Scientist: The target is the CRISPR-associated endoribonuclease Cas2 from a Clostridiaceae bacterium, its residues written without a prefix: MLVLVSYDVETKNLQGQRRLRKISRICLKYGIRVQNSVFECHVNASQKITLTQEILSVADLTCDSIRIYEMGNRYKGRVEHYGIKSTDDVKSDVIIV

The starting antibody Fv, numbered sequentially along its heavy (H:) and light (L:) chains, is: VH: EVQLQQSGAELVRPGALVKLSCKASGFTFTGDFVHWVKQRPEQGLELIGWISPGSGFTIYDPKFQDKASITADTSSNTAYLQLSSLTSEDTAVYYCARLDEDDRLYWGQGTTLTVSS VL: DIKMTQSPSSMSASLGESVTITCKASRDIEGFLSWYQQKPWKSPKTLIYYSSNLEDGVPSRFSGSGSGQDYSLTISSLESDDTATYYCLQLWALPGTFGSGTKLELK

This is the structural model for those sequences.
């Protein structure tokens, strides 16, 4: 299934910057960055649980905001992209993942 | 101590297939990324692709999608790079590198591949 | 794809001088840039990670700076051991993109 992870981490200090890096790497274990703070992750049910637990183990919920959206298995044609590519051309290489 | 031990040098013929290995120790293999990097003689570094061993998720540079296959065996803590349809353009040193959670890369010693008729 | 433009491609400098190598990304990479040193016949060695953090055991005369699209590696008080090729790597979008390299020679 496709899971969309969006996060807003306070980065005014080195601790916040470190949390941001760690959360982005957790998401990148399962998918790609599609916006600065938005990831499309391809997971099964157990991997989604693990992904969520790993994110929460790093986040500081007193100053971070994290949203996780389940897009299901039939997400092709439901995603539209306009403008400049953020990381990869999803239609060229990563669509196979 | 983080250590990546790569397989020995290979001398192969054009058209052949080769599988290079990268054995990891000193870190949680399933928790990090393994990258493969190509360096032709007197050339720069080129990213081939990476794998997340824990999930099996892989991404390739488009240049290598039809050339390379990256896999991992979590039971032996070993990542693999398979290269197919070898030509003289594939003669290079191949590095594996571990990317940790703080974006620090730890490099293997490299494996020299020579494709010669 | 994120394109990395590294300059200069080569340079010569004298012992004790200060030099600066630059990398420009084709888009904002939010500090996800690292610097590596490679000596002939050796694996690359990490110098700087996340644009400005010094790797353990690397002398403080190496420094990284920059943000957005523009990043720099500065080597002050050059020593003969600094003769090497230097690479940047963006890690914002995996698998990542290396700069083309800068060959530094000391006179």
């Amino acid at each position: 299934m496709l899971v969309l992870v969006s996060y807003d981490v306070e980065t005014k200090n080195l601790q916040g910057q470190r949390r941001l890096r760690k959360i982005s790497r957790i998401c990148l274990k399962y998918g790609i960055r599609v916006q600065n703070s938005v990831f499309e992750c391809h997971v099964n049910a157990s991997q989604k649980i693990t992904l969520t637990q790993e994110i929460l183990s790093v986040a500081d919920l007193t100053c971070d905001s994290i949203r996780i959206y389940e897009m299901g298995n039939r997400y092709k044609g439901r995603v539209e992209h306009y403008g400049i590519k953020s990381t990869d051309d999803v239609k060229s290489d990563v669509i196979i993942v | 101590e983080v250590q990546l031990q790569q397989s020995g040098a290979e001398l192969v013929r054009p058209g052949a297939l080769v599988k290079l290995s990268c054995k990891a120790s000193g870190f949680t293999f399933t928790g990090d990324f393994v990258h493969w990097v190509k360096q032709r003689p007197e050339q720069g570094l080129e990213l081939i692709g990476w794998i997340s061993p824990g999930s099996g998720f892989t991404i390739y540079d488009p240049k290598f999608q039809d050339k390379a296959s990256i896999t991992a065996d979590t039971s032996s803590n070993t990542a693999y790079l398979q290269l197919s349809s070898l030509t003289s353009e594939d003669t290079a040193v191949y590095y594996c590198a571990r990317l940790d959670e703080d974006d620090r890369l730890y490099w293997g010693q490299g494996t020299t591949l020579t494709v010669s008729s | 794809d994120i394109k990395m433009t590294q300059s200069p491609s080569s340079m010569s400098a004298s012992l004790g001088e200060s030099v600066t190598i630059t990398c420009k990304a084709s888009r904002d990479i939010e500090g996800f840039l690292s610097w590596y040193q490679q000596k002939p016949w050796k694996s690359p060695k990490t110098l700087i990670y996340y644009s400005s953090n010094l790797e353990d055991g690397v002398p403080s005369r190496f420094s990284g700076s920059g943000s957005g699209q523009d990043y720099s590696l500065t080597i002050s008080s050059l020593e003969s051991d600094d003769t090497a090729t230097y690479y940047c790597l963006q890690l914002w979008a995996l698998p990542g993109t290396f700069g083309s390299g800068t060959k530094l020679e000391l006179k």

Colleague: Every structure and binding outcome here is computed, with no experiment behind it.

Scientist: The first round is H:S52K/H:D102E/L:R27L. H:S52 rests against K29, H:D102 forms a salt bridge with R18, and L:R27 contacts K85 and S86. Does predicted affinity go up or down?

Colleague: Far down, with no reliable pose. Lysine beside K29 may be repelled, though any of these mutations could be responsible.

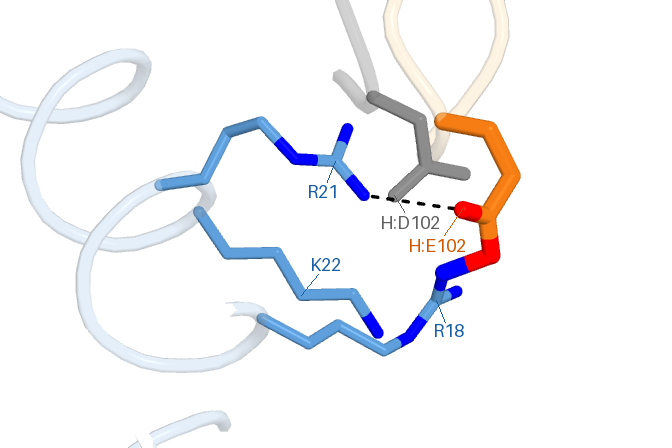
H:D102E near R18, R21 and K22, with the old side chain gray, the new one orange and target residues blue. Each close-up shows one of several predicted models, with close polar atoms joined by dashes; only those that persist from model to model count as bonds in the text.

Scientist: H:D103 pairs with R25, and L:Y50 lies against R21. After H:D103V/L:Y50Q, is the binder predicted to attach better?

Colleague: No, much less well, and its placement is uncertain. Both arginines probably miss their partners, an acid and an aromatic ring.

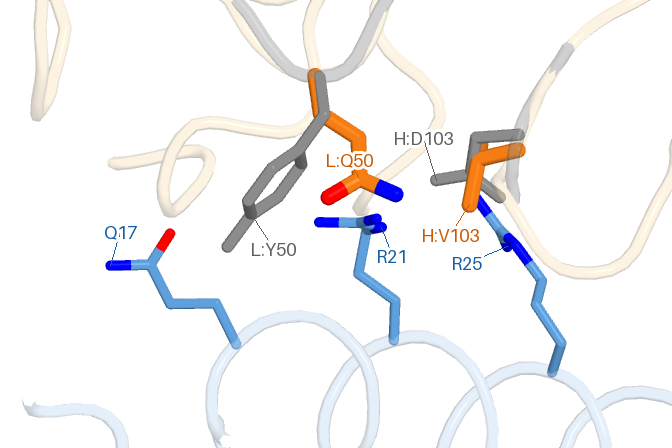
H:D103V/L:Y50Q laid onto the parent's pose, near Q17, R21 and R25.

Scientist: Would H:T58S/H:D103T make modelled binding worse or better? H:T58 has no lasting contact, while H:D103 has that R25 bridge.

Colleague: Worse, without a dependable pose. Threonine can hydrogen-bond but cannot offset arginine's charge, which may be the problem.

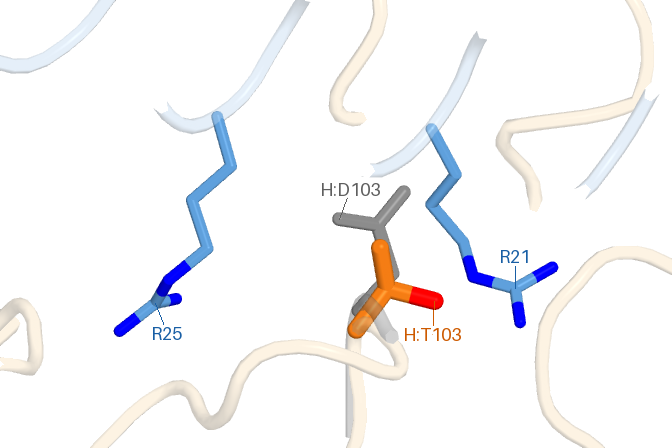
H:D103T near R21 and R25.

Scientist: H:F33 covers R25, L28 and K29, H:L99 grazes R25, and H:D102 pairs with R18. Would H:F33Y/H:L99V/H:D102G tighten or loosen the predicted grip?

Colleague: Loosen it greatly, leaving no trustworthy pose. The added hydroxyl may crowd the target's helix, and glycine removes a charge.

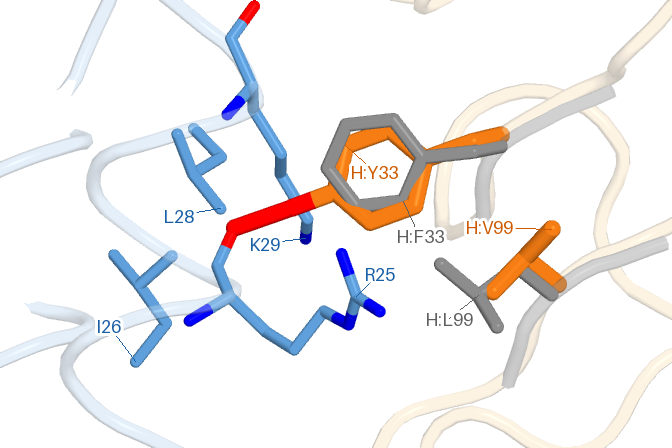
H:F33Y/H:L99V near R25, L28 and K29.

Scientist: H:S55 hydrogen-bonds to K29's backbone and touches Y30; H:E101 and H:D103 pair with K22 and R25. Which way does H:S55L/H:E101Q/H:D103E push expected affinity?

Colleague: Steeply down, and the model cannot place the binder confidently. Losing a hydroxyl and a charge could outweigh keeping an acid at H:103.

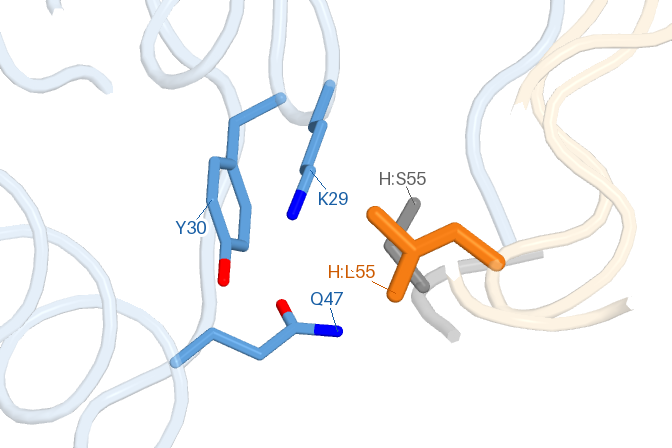
H:S55L near K29, Y30 and Q47.

Scientist: Does H:S55R/L:Y50F improve modelled attachment? The old residues meet K29 and Y30, and R21, respectively.

Colleague: No, it is far weaker, with no convincing pose. Arginine may be too large and positive beside K29, though tyrosine's lost hydroxyl could also matter.

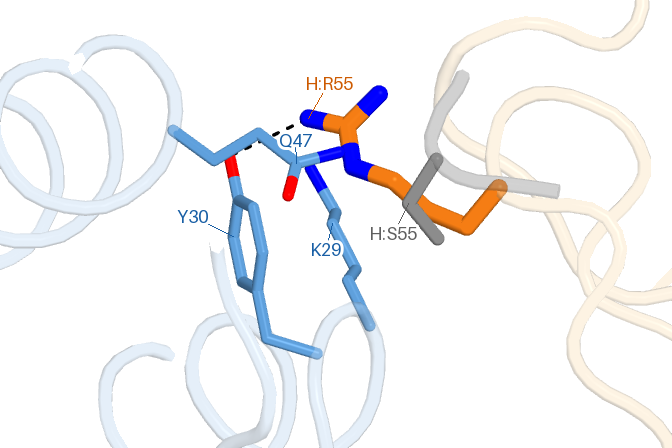
H:S55R near K29, Y30 and Q47.

Scientist: H:F33 and H:S52 both touch K29, and L:L91's backbone hydrogen-bonds to R25. Is H:F33Y/H:S52G/L:L91D predicted to bind worse or better?

Colleague: Much worse, again without a reliable pose. H:F33Y has now appeared in two heavy losses, which makes it suspect, but never alone.

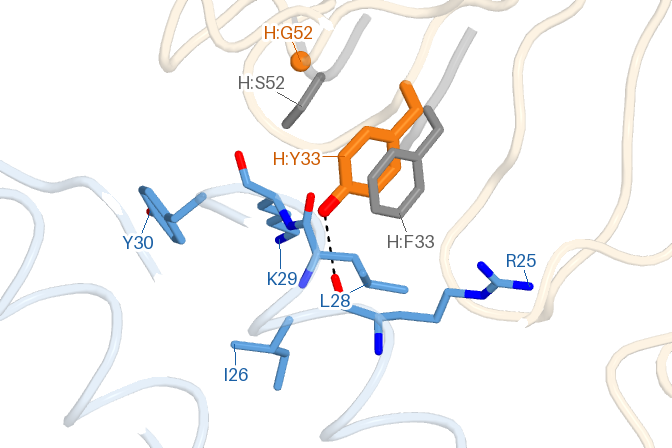
H:F33Y/H:S52G near R25, L28, K29 and Y30.

Scientist: H:F57 lies across K29, Y30 and G31, and L:Y50 against R21. Does the computed grip tighten or loosen with H:F57Y/L:Y50V?

Colleague: It loosens. Valine still reaches R21, but the pose shifts: H:Y57 leaves K29, while L:F32 and L:L91 lose their hold on R25. The original rings may help seat the binder.

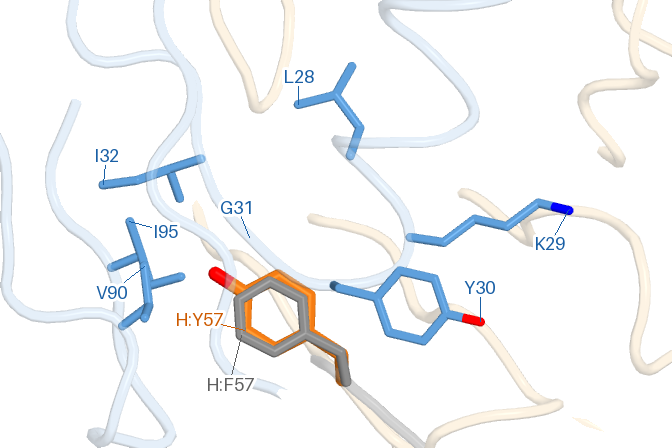
H:F57Y near K29, Y30 and G31.

Scientist: L:R27 touches K85 and hydrogen-bonds to S86's backbone; L:L91 bonds to R25. Does L:R27H/L:L91Y raise or lower predicted affinity?

Colleague: It lowers it. Histidine meets I84 and K85 but drops the S86 bond, and tyrosine makes no lasting contact. H:D100's backbone picks up R25, apparently without compensating.

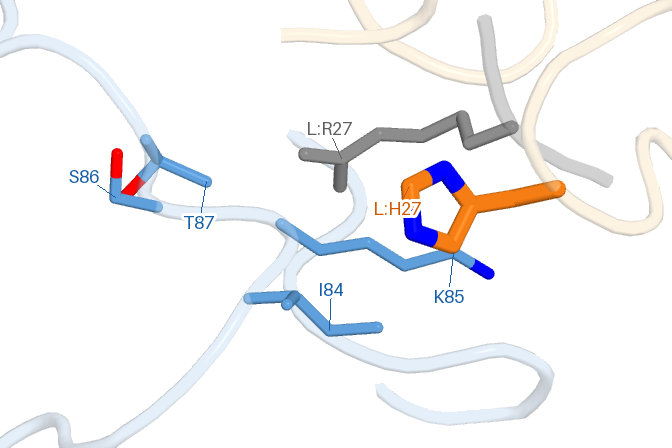
L:R27H near I84, K85 and S86.

Scientist: H:S52 touches K29, L:E30 grazes N36, and L:W92 rests on R33 and N36, its backbone bonded to R33. Should we expect better attachment from H:S52T/L:E30I/L:W92E?

Colleague: No, poorer, with the placement unresolved. Glutamate could complement R33's charge, but it surrenders a broad ring that this surface may need.

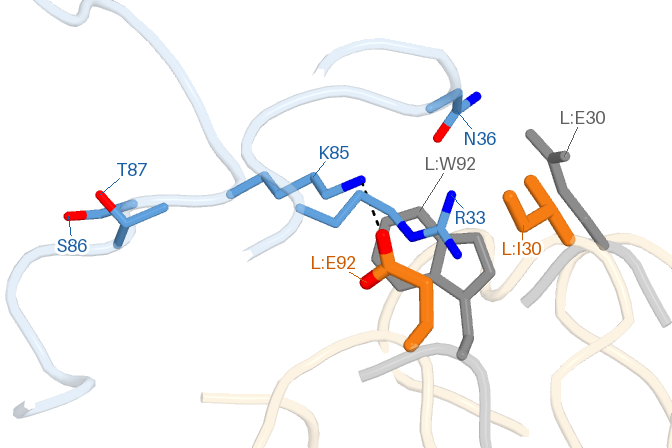
L:W92E/L:E30I near R33 and N36.

Scientist: H:E101 pairs with K22, and L:L94 touches L28. Would H:E101D/L:L94Q make predicted binding worse or better?

Colleague: Better, so this becomes the parent. Aspartate keeps the K22 bridge, and H:D102 joins it. Glutamine retains L28, adds I32, and hydrogen-bonds to the backbone of G31 and R33. Its amide probably suits that exposed strand, where leucine's side chain cannot bond. H:F57 and H:Y60 also reach S92 and K91, though the credit cannot be divided between the mutations.

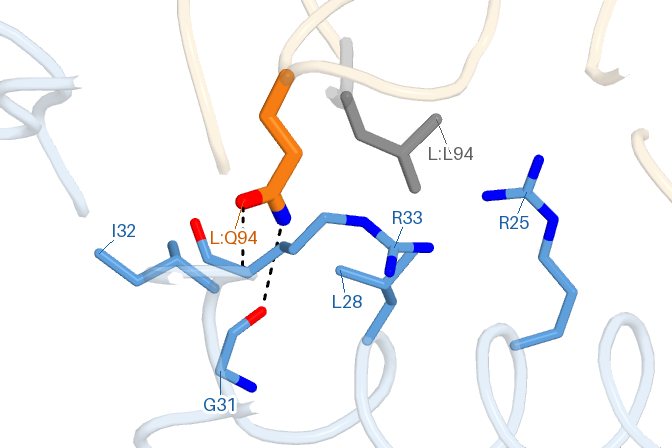
L:L94Q near L28, G31, I32 and R33.

Scientist: H:S55 bonds to K29, L:W92 covers R33 and N36, and L:A93 has no regular partner. Would H:S55T/L:W92F/L:A93E tighten or loosen the modelled grip?

Colleague: Tighten it, and all three carry forward. Threonine keeps the hydrogen bond and adds packing against K29. Phenylalanine preserves tryptophan's contacts, while L:E93 only brushes K85. L:E30 gains a bond to N36, perhaps helped by the smaller ring, although H:G31 loses its bond to K29.

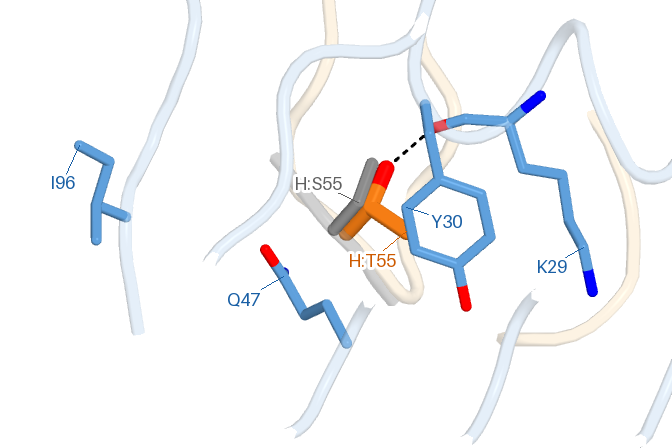
H:S55T near K29, Y30 and Q47.

Scientist: H:G31 now grazes K29, and H:T58 makes a backbone-to-backbone hydrogen bond with D93. Does H:G31A/H:T58I send predicted affinity up or down?

Colleague: Up, giving a new parent. Alanine still only grazes K29. Isoleucine keeps the bond and packs against D93 and I95, while H:I51 and H:G56's backbone also engage I95. Added hydrophobic surface plausibly secures the heavy chain's second binding loop, CDR-H2, along the target's tail.

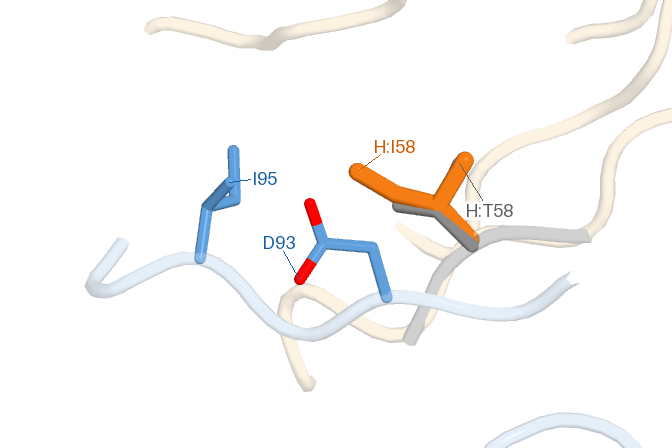
H:T58I near D93 and I95.

Scientist: H:I58 holds D93 and I95, H:D101 pairs with K22, and L:L91 bonds to R25. Is attachment predicted to improve with H:I58V/H:D101G/L:L91I?

Colleague: No, it falls sharply. Valine keeps the backbone bond and I95 but stops packing on D93. The K22 bridge and L:91's bond to R25 disappear, as do contacts from H:P62 and H:Q65 to K91. These losses probably add up.

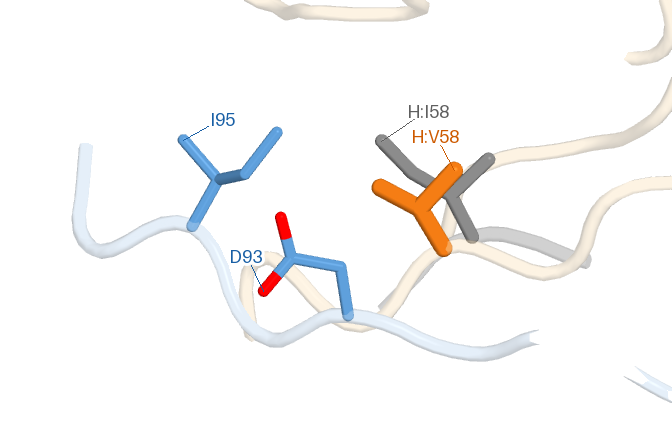
H:I58V near D93 and I95.

Scientist: H:G56 bonds backbone to backbone with I95, and L:F92 covers R33 and N36. Is computed binding worse or better after H:G56S/L:F92L?

Colleague: Worse. Serine touches I95 without the bond, and H:I51 and H:I58 lose their packing there. Leucine keeps R33 but misses N36. Glycine may permit a backbone shape that serine resists.

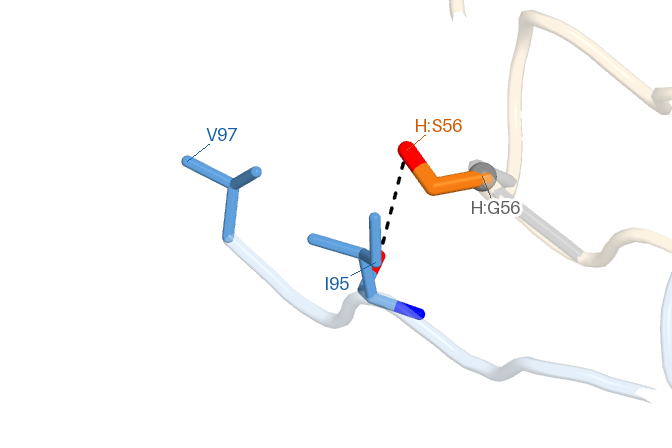
H:G56S near I95 and V97.

Scientist: And H:G56S/H:D103G? In the parent, H:G56 bonds to I95, while H:D103 touches R21 and pairs with R25. Is the expected grip tighter or looser?

Colleague: Looser. The I95 bond vanishes again, strengthening the case for glycine at H:56. H:G103 has no lasting contact, so the missing salt bridge probably contributes too.

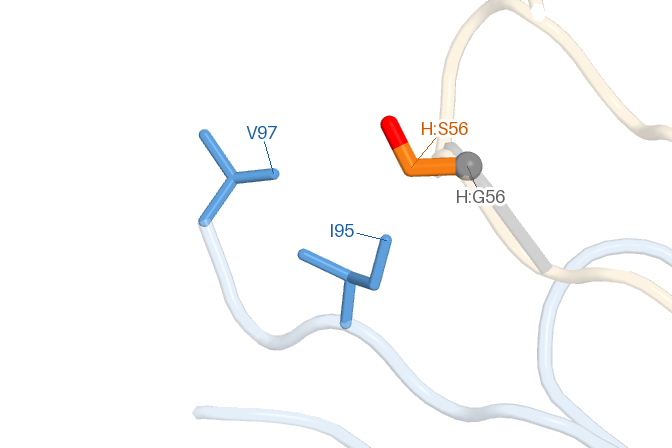
H:G56S near I95 and V97.

Scientist: H:G54 grazes V97, H:D103 holds R21 and R25, and L:D28 brushes N36. Where does H:G54V/H:D103F/L:D28S take predicted affinity?

Colleague: Down. Phenylalanine spreads over R21, S24, R25 and L28, and H:D32 takes up pairing with R25. Valine makes only glancing contacts, serine has no steady partner, and H:P62 and H:Q65 lose K91. Broader packing at one spot may not repay disruption elsewhere.

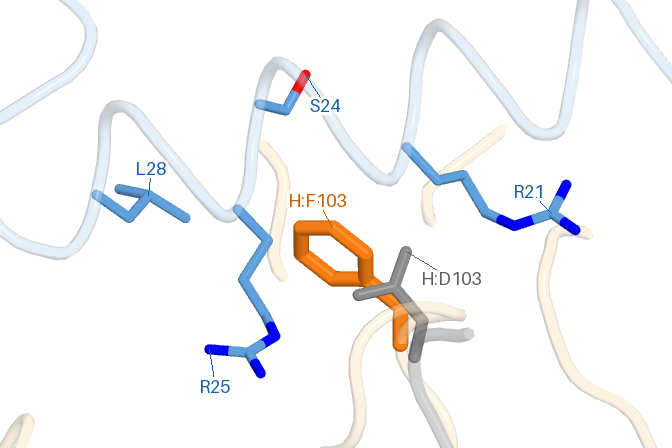
H:D103F near R21, S24, R25 and L28.

Scientist: Which design is best overall?

Colleague: The parent carrying H:G31A/H:S55T/H:T58I/H:E101D/L:W92F/L:A93E/L:L94Q. It has a confident modelled interface and is predicted to bind far better than the start: VH: EVQLQQSGAELVRPGALVKLSCKASGFTFTADFVHWVKQRPEQGLELIGWISPGTGFIIYDPKFQDKASITADTSSNTAYLQLSSLTSEDTAVYYCARLDDDDRLYWGQGTTLTVSS VL: DIKMTQSPSSMSASLGESVTITCKASRDIEGFLSWYQQKPWKSPKTLIYYSSNLEDGVPSRFSGSGSGQDYSLTISSLESDDTATYYCLQLFEQPGTFGSGTKLELK

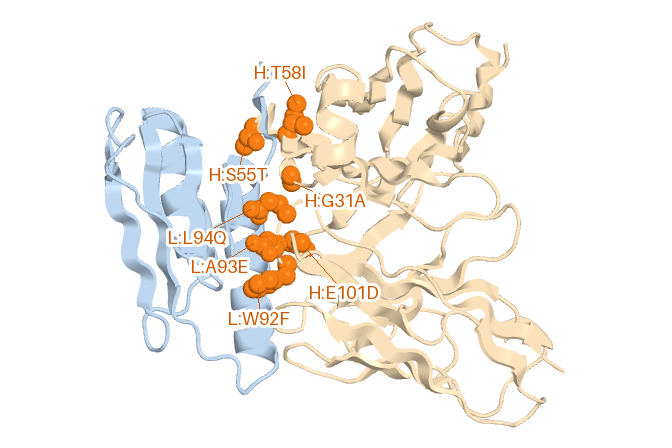
The final complex, with the target pale blue, the binder pale orange and side chains that differ from the start as orange spheres.

Scientist: What does this target want from a binder?

Colleague: The predictions favor acids facing its basic helix: aspartates at H:101, H:102 and H:103 meet K22, R21 and R25. They favor aromatic rings at H:33, H:57, L:32, L:50 and L:92, lying against that helix and the neighboring stretch through N36, with leucine kept at L:91. Exposed target backbone suits polar partners, namely threonine at H:55 for K29 and glutamine at L:94 for R33. Along the tail from K91 to I95, they favor backbone pairing through H:Y60, H:I58 and H:G56, with isoleucine supplying hydrophobic cover.

They argue against large or positive residues at H:52 and H:55, stripping charge from the acidic loop, and replacing H:D103 or H:G56. Since the mutations always come in groups, each single preference remains an inference.